Biochemist: The target is an aspartate/glutamate racemase family protein from Eubacteriales.

Target sequence: MGVKILNLLPVTADVLTSERFDYMCRYLEPDTLVETYQITQGPPTIECEYDEALAAPYVLELCQKAKAEGFQAIFINCFGDPGVKAARELVDLPVFGGFEPATHFALGLADKIGIVTVVPNVVPLIEGNIAKARLEGRVTGVRNVNIPVEELKDHEKMCQALERECLASVREDGSQAIVMGCTGFVEVAERIKAKLLSEGFDVPVLEAAQSALKLCEVYAKLGLRPSRLTYMTPPVR

Starting binder sequence: MSEKEKEFEELKKEAYEFMEEMKEVAKEGDPEKRSLTFEKAQKILLKIFKAGEKYEDDEELQEKYEELWEELVSAYREFRES

Predicted starting complex, target first:
Amino acid sequence: MGVKILNLLPVTADVLTSERFDYMCRYLEPDTLVETYQITQGPPTIECEYDEALAAPYVLELCQKAKAEGFQAIFINCFGDPGVKAARELVDLPVFGGFEPATHFALGLADKIGIVTVVPNVVPLIEGNIAKARLEGRVTGVRNVNIPVEELKDHEKMCQALERECLASVREDGSQAIVMGCTGFVEVAERIKAKLLSEGFDVPVLEAAQSALKLCEVYAKLGLRPSRLTYMTPPVR
Amino acid sequence: MSEKEKEFEELKKEAYEFMEEMKEVAKEGDPEKRSLTFEKAQKILLKIFKAGEKYEDDEELQEKYEELWEELVSAYREFRES
């Protein structure tokens, strides 16, 4: 029998199209099912630490609902990982945001990893996640395209900006693999890889949402669960 | 025919109709219809996946359900690879 994964949208804006959903799920096994829930209160997008903090309570509420409804893994669809560690304390299920899966995949492919995100305000948030993961020696830096999340629907504008910043990451920062630092960067990897190759750089490019869903599938099918020595049940109050 | 058997026959009909729909969409090659069909497939697969708990206590019906599930997943795999 297959596995059921929650795609949890931690923002209230309309950010997911059928085309993006199709692409994110393209490499999942056919018996892996994905259902999308979206918070109904909280920020319209997550573009800073304040937004991430504002989203977290509503994210956690949906995570507990998902446990009750038989989901076997949860993807919190944001590169900032809002509520991920807290959710692991609550639901005894694999829980991932966008940061860990694509980053860990990249660590298997290259020594020096570059990350490119949306707006400058997100950069310190991602740098904090890098520090918590003790990856400062493996990440060359975090660049941004300075495009708000709601404007990523202009696919051509997004791809042109990503090409520029990814090329700079390789040339100037010494990156050997690139991680798309927003789960809204969907269906971009092939174009960016082609651009980098045309400039003489053969480097992998990883999309966060696709990587996260695939890792959720792997953990669910392997029956893996978070360690209770790390993610202890919250104290009774 | 029991209530569970009637429900299963309705699910089976829906699944087979959708398997044919996937074949037709794959032949057409329209990217927009393809994406909408992927979204519909997730809904139908989820509906049938959730229904499986109802048949656990009926060995014959559970076997029919498992066969239907495997047929649906196989058809969906072909659709995704087309």

All structures and binding effects here are predictions; none come from measurements.

The first variant has Y65->L, in the binder's third helix. How does it fare?

Structural biologist: It scores far above the start and becomes the running best. Y65 lies against target M1, which the smaller leucine only grazes. Elsewhere, binder Q42 gains a hydrogen bond to the backbone of target T32 and a contact with L33, and binder F49 reaches target K4. An unfavorable pairing of positive charges, binder K50 near target K4, also disappears. Removing the bulky ring may let the helices settle better.

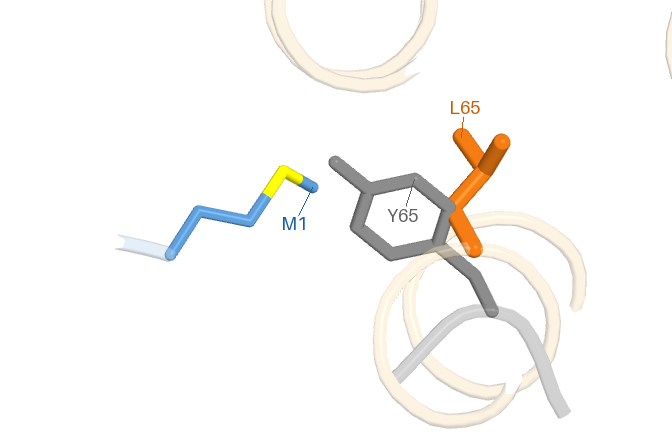
Y65->L beside target M1, with the old side chain gray, the new one orange and the target's residues blue. These views use one predicted model apiece and draw its polar contacts as dashes; the description keeps to bonds found in a majority of the models.

Biochemist: What about F49->I, in the second helix?

Structural biologist: That scores below the running best. Phenylalanine covers target M1, K4 and L33, while isoleucine keeps only M1 and L33. Binder Q42 also loses its bond to target T32, and binder V73 its contact with target D31. A short, branched side chain may fit this spot less well.

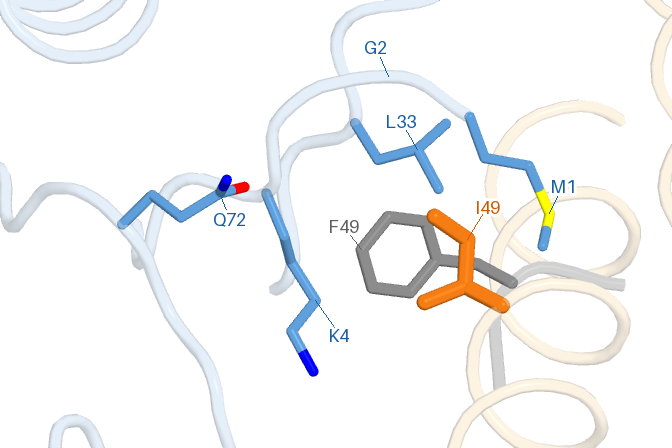
F49->I with target M1, G2, K4 and L33.

Biochemist: And E66->D, in the third helix?

Structural biologist: It scores about level, so E66 stays. Glutamate hydrogen-bonds to the backbone of target M1, and aspartate, one carbon shorter, hardly reaches that residue. The bond seems dispensable.

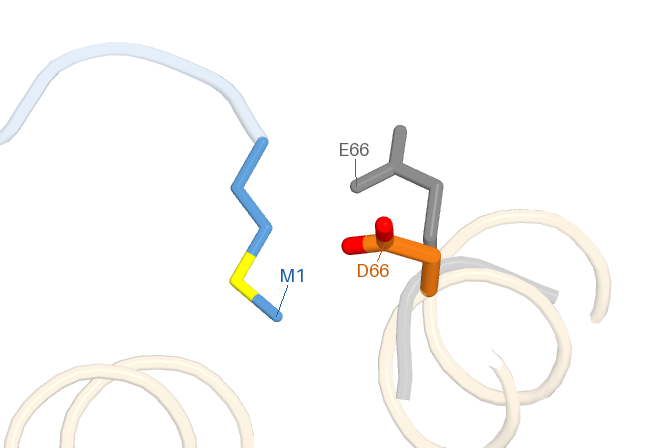
E66->D near target M1.

Biochemist: What happens with L45->F and K50->Y in the second helix, plus R80->L in the third?

Structural biologist: Together they are predicted to destabilize the complex greatly, and are dropped. In the running best, L45 rests on target L33, K50 forms a salt bridge with target E35, and R80 hydrogen-bonds to the backbone of target R26 and L28. Tyrosine lacks the charge and leucine the side-chain donors, but the variant cannot be placed reliably and no single substitution can be blamed.

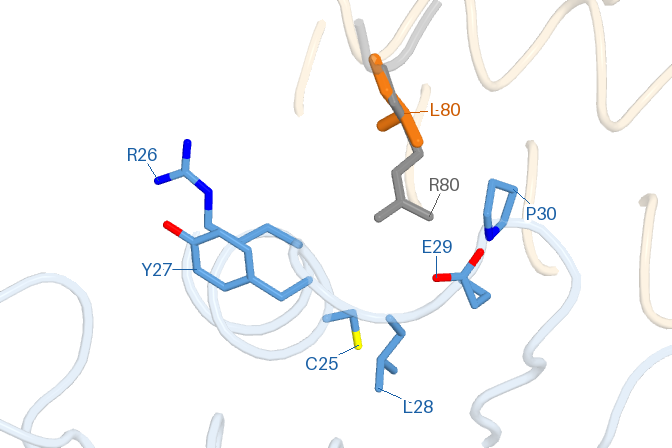
R80->L beside the target stretch from C25 to P30.

Biochemist: Back at position 49, how does F49->K do?

Structural biologist: It roughly ties with the running best, which keeps F49. Lysine retains target M1 and L33, presumably through its long carbon chain, and adds a hydrogen bond to the backbone of target G2. Like isoleucine it loses target K4, so the new bond may be what compensates. An aromatic ring does not appear essential here.

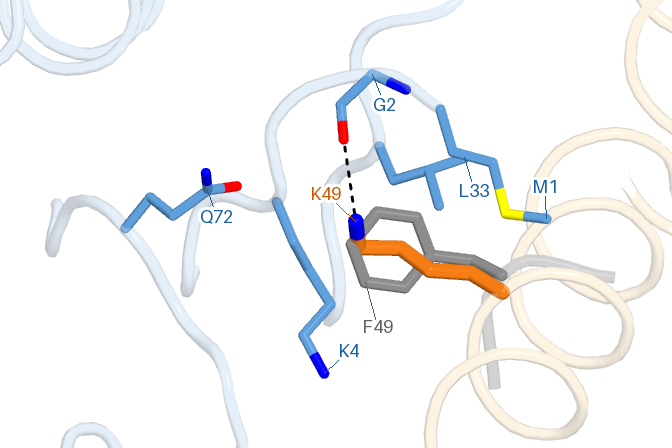
F49->K with target M1, G2, K4 and L33.

Biochemist: Next comes E53->A in the second helix, with L65->K and R80->K in the third.

Structural biologist: This variant scores far below the running best and is set aside. Beforehand, E53 only skims target K4, E69 and G70, L65 skims target M1, and R80 bonds to the target backbone, as lysine could too. The new binding arrangement is uncertain, and these old contacts do not explain the drop.

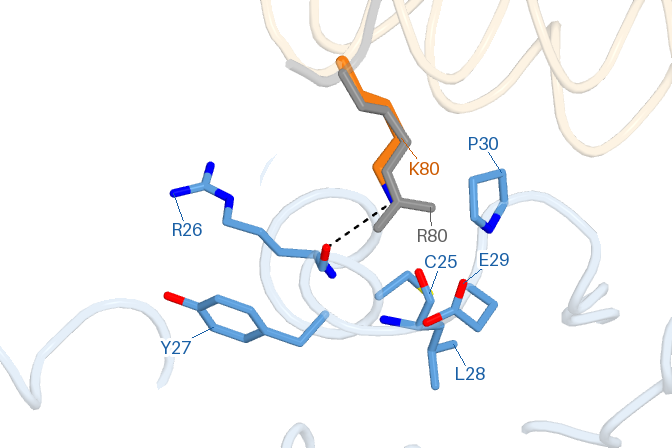
R80->K near target R26, L28 and P30.

Biochemist: How about Q42->Y and F49->H in the second helix, with R77->Y in the third?

Structural biologist: They are predicted to destabilize the complex severely and are not kept. Q42 touches target F21 and L33 and bonds to the backbone of T32 and V34. F49 covers target M1, K4 and L33, and R77 meets target P30. Tyrosine may be too large to replace an amide so close to a target strand, though with no dependable model that is a guess.

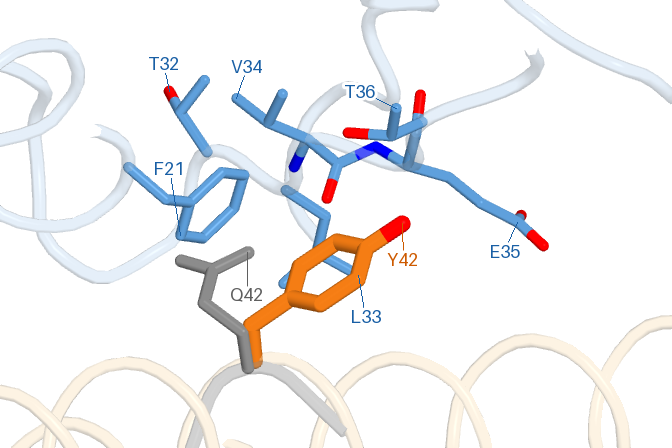
Q42->Y laid onto the earlier design's pose, with target F21, T32, L33 and V34.

Biochemist: And R80->P alone?

Structural biologist: It scores far below the running best, so arginine stays. No convincing complex emerges. Proline cannot donate the hydrogen bonds that arginine makes to the backbone of target R26 and L28, and it may also distort the end of the third helix.

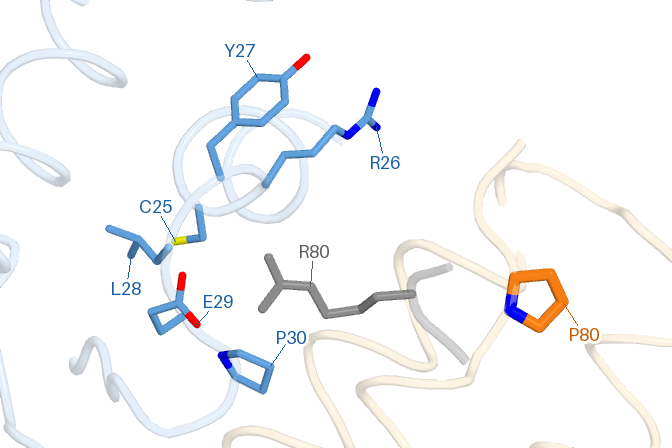
R80->P laid onto the earlier design's pose, near target R26 and L28.

Biochemist: What of L46->S in the second helix, with Q62->L and Y76->P in the third?

Structural biologist: The set is predicted to destabilize the complex greatly and is discarded. L46 normally sits among target K4, L33 and E35, Q62 brushes target M1, and Y76 leans on target P30. Serine offers little nonpolar surface, and proline tends to break helices. Either could matter, but the variant's position on the target is unresolved.

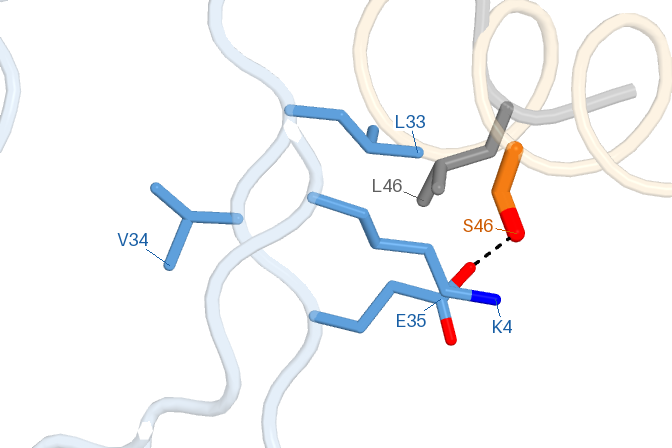
L46->S with target K4, L33, V34 and E35.

Biochemist: Now take E32->K and Q42->N in the second helix, with R80->K in the third.

Structural biologist: This scores above the running best, and all three are carried forward. Position 32 has no lasting target contact with either residue. N42 keeps the bond to the backbone of target V34 and lies against that residue, giving up F21, T32 and L33. K80 preserves the bonds to the backbone of target R26 and L28, so lysine can do arginine's job. Nearby, binder L36 gains target E19, while binder F38 gains target L28 and a backbone hydrogen bond with D22. The credit cannot be divided.

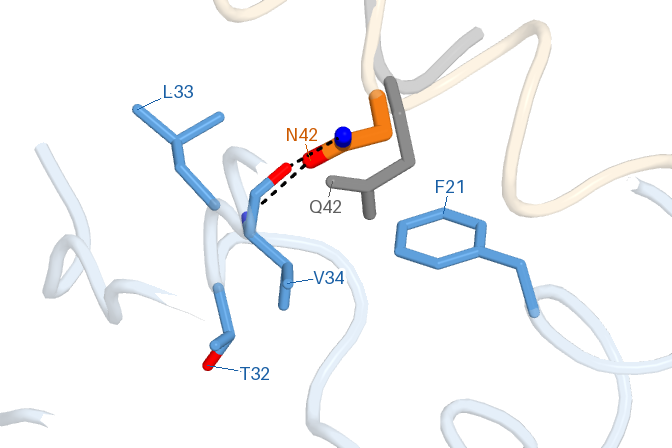
Q42->N with target F21, T32, L33 and V34.

Biochemist: What follows from L36->V in the second helix, with W69->F and Y76->F in the third?

Structural biologist: They are predicted to stabilize the complex greatly, giving a new running best. L36 contacts target E19 and D22, whereas valine just brushes S18. Binder S35 now meets target S18 and E19 and hydrogen-bonds to D22, while binder F38 loses the contacts it had just gained. F69 keeps tryptophan's partners, target M1, D31 and L33, and F76 stays on target P30. Trimmer side chains may allow a closer fit, but none is tested alone.

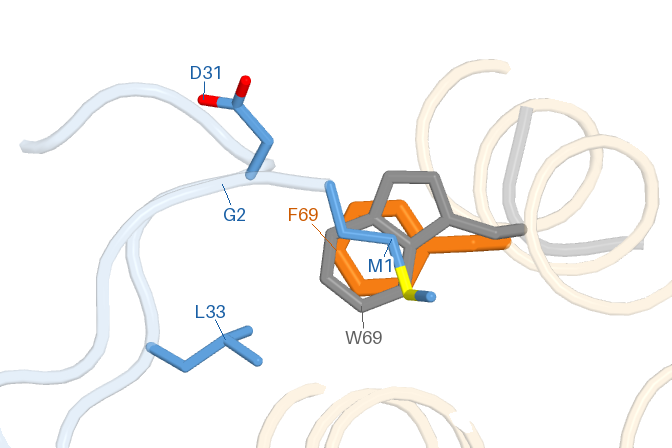
W69->F with target M1, G2, D31 and L33.

Biochemist: Does L65->N change anything?

Structural biologist: The variant scores much the same, and leucine remains. Both residues merely graze target M1. Binder E53 loses a salt bridge with target K4, and binder E66 its contact with M1, at little apparent cost. Since a polar residue serves here too, the earlier gain probably owes more to removing tyrosine than to adding leucine.

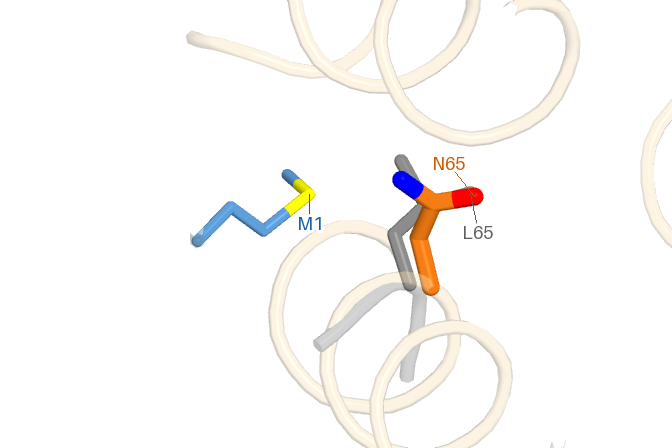
L65->N near target M1.

Biochemist: And I48->F, in the second helix?

Structural biologist: It scores far below the running best and is left behind. Either side chain scarcely reaches target M1, but other contacts shift. Binder F38, L45 and L46 lose target R26, L33 and K4, respectively. Binder F49 gains target G2 and V3, and binder R77 forms a salt bridge with target E29. The larger ring may disturb the binder's own packing and move it on the target.

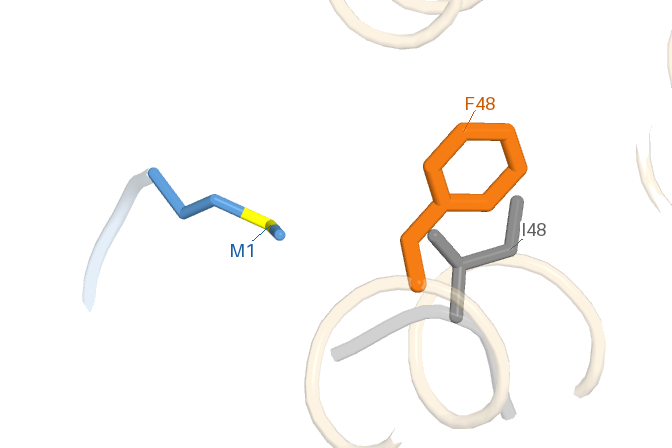
I48->F near target M1.

Biochemist: How do F49->I and E53->Y in the second helix fare with F76->Y in the third?

Structural biologist: They are predicted to destabilize the complex sharply, so the running best stands. With no trustworthy placement, only the old contacts guide us: F49 on target M1, K4 and L33, E53 paired with target K4, and F76 on target P30. Isoleucine already scores lower alone, Y53 cannot form a salt bridge, and Y76 undoes part of the last gain. Any could contribute.

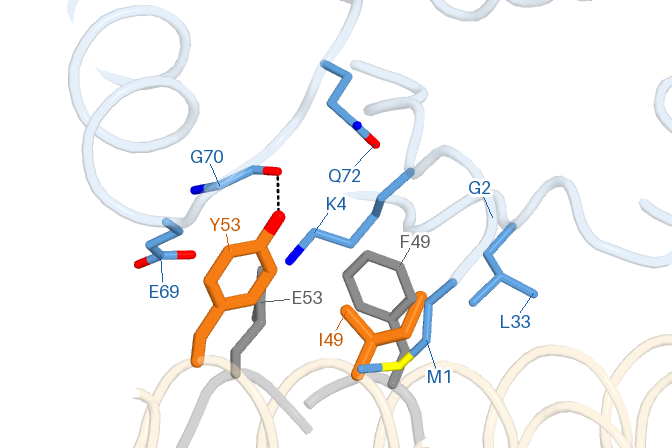
F49->I and E53->Y with target M1, K4, L33 and E69.

Biochemist: What about L46->Y by itself?

Structural biologist: That scores far below the running best and is not adopted. Leucine fits against target L33 and the side chains of K4 and E35, on the target's strands. The tyrosine variant has no well-defined binding mode, perhaps because this site cannot accommodate a large, rigid ring.

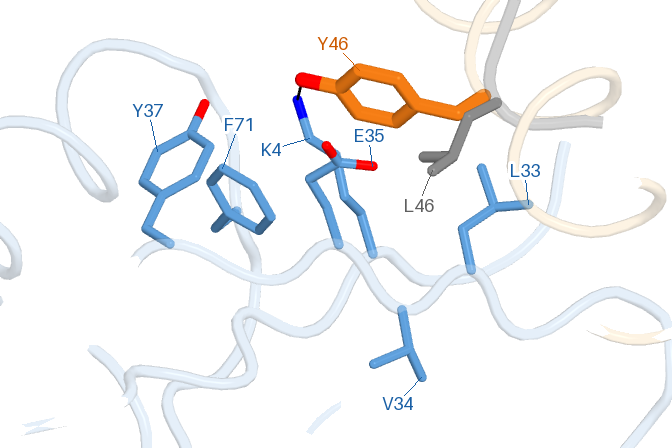
L46->Y with target K4, L33, E35 and Y37.

Biochemist: Consider S35->N, F38->E and E53->Q, all in the second helix.

Structural biologist: These are predicted to destabilize the complex greatly and are passed over. N35 still touches target D22 but loses serine's hydrogen bond to it, along with S18 and E19. F38 spans target F21, D22, C25 and R26, whereas E38 makes only glancing contact with D22, which shares its negative charge. Q53 gives up the salt bridge to target K4. Losing the ring's broad contact is a plausible cause, though not an isolated one.

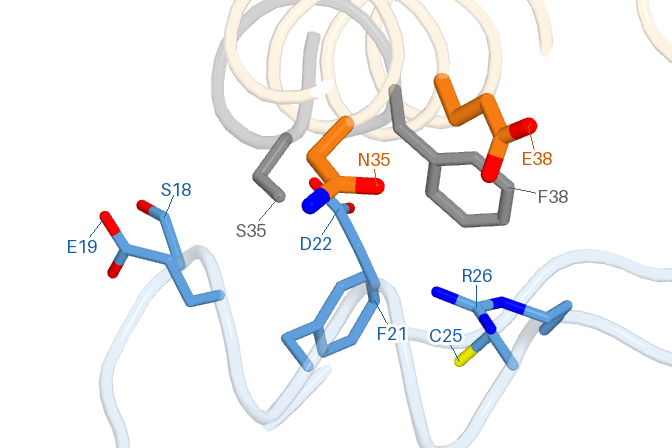
F38->E and S35->N with target S18, E19, F21, D22, C25 and R26.

Biochemist: And F38->L and L45->V in the second helix, with L65->K in the third?

Structural biologist: The variant scores far below the running best, which is retained. Its docking is unclear. Smaller residues at 38 and 45 may leave gaps against the target's F21 to R26 stretch and L33, respectively. L65 has little contact with target M1, but lysine appears there only in low-scoring combinations, so it remains a suspect.

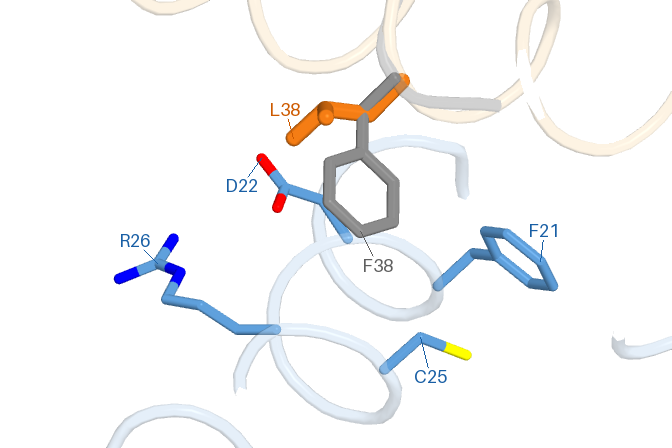
F38->L laid onto the earlier design's pose, with target F21, D22, C25 and R26.

Biochemist: What do S35->Y, E39->K and L46->A do in the second helix?

Structural biologist: They are predicted to destabilize the complex severely and are not carried forward. S35 bonds to target D22, E39 bonds to target S18 and touches F21, and L46 contacts target K4, L33 and E35. Tyrosine may crowd the target helix, lysine cannot accept a hydrogen bond, and alanine may leave a hole. Without a credible structure, these remain possibilities.

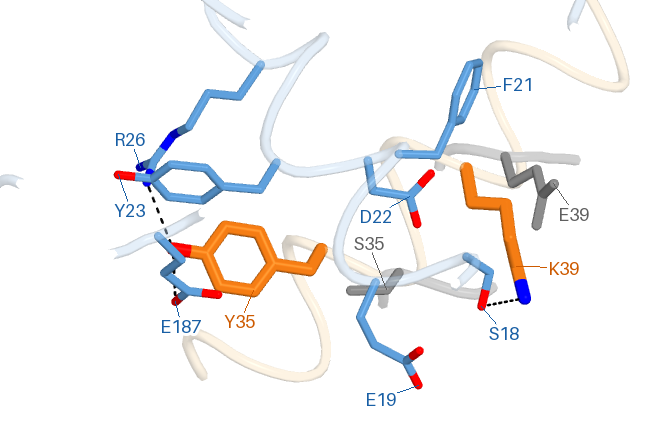
S35->Y and E39->K with target S18, E19, F21 and D22.

Biochemist: Which design is best overall?

Structural biologist: The one carrying E32->K, L36->V, Q42->N, Y65->L, W69->F, Y76->F and R80->K. It scores far above the start, with a confidently predicted interface.

Final binder sequence: MSEKEKEFEELKKEAYEFMEEMKEVAKEGDPKKRSVTFEKANKILLKIFKAGEKYEDDEELQEKLEELFEELVSAFREFKES

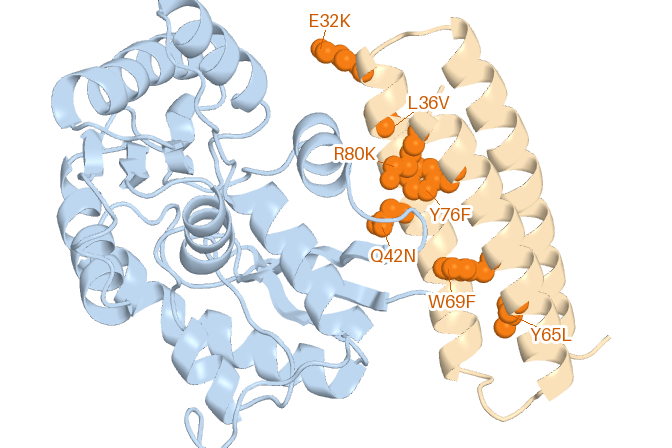
The whole final complex, with the target pale blue, the binder pale orange and side chains that differ from the start as orange spheres.

Biochemist: So what does this target want from a binder?

Structural biologist: Against the target helix from S18 to R26, the predictions favor a small hydrogen-bonding residue at binder position 35, an aromatic ring at 38 and an acceptor such as glutamate at 39, though that evidence comes from combined substitutions.

Along the target's strands, they favor an amide at 42 for the backbone of V34, and leucines at 45 and 46 against L33. Position 49 takes phenylalanine, or lysine about equally well. Binder K50 and E53 complement target E35 and K4, although the latter salt bridge seems expendable.

On the third helix, the favored design sets F69 against target M1 and L33, V73, F76 and R77 around target P30, and a lysine donor at 80 toward the backbone of R26 and L28. Position 65 does well with a modest side chain, leucine or asparagine.

The predictions disfavor tyrosine at 46 or 65, phenylalanine at 48, isoleucine at 49 and proline at 80. Above all, they favor keeping the nonpolar contacts and backbone hydrogen bonds while avoiding extra bulk beside them.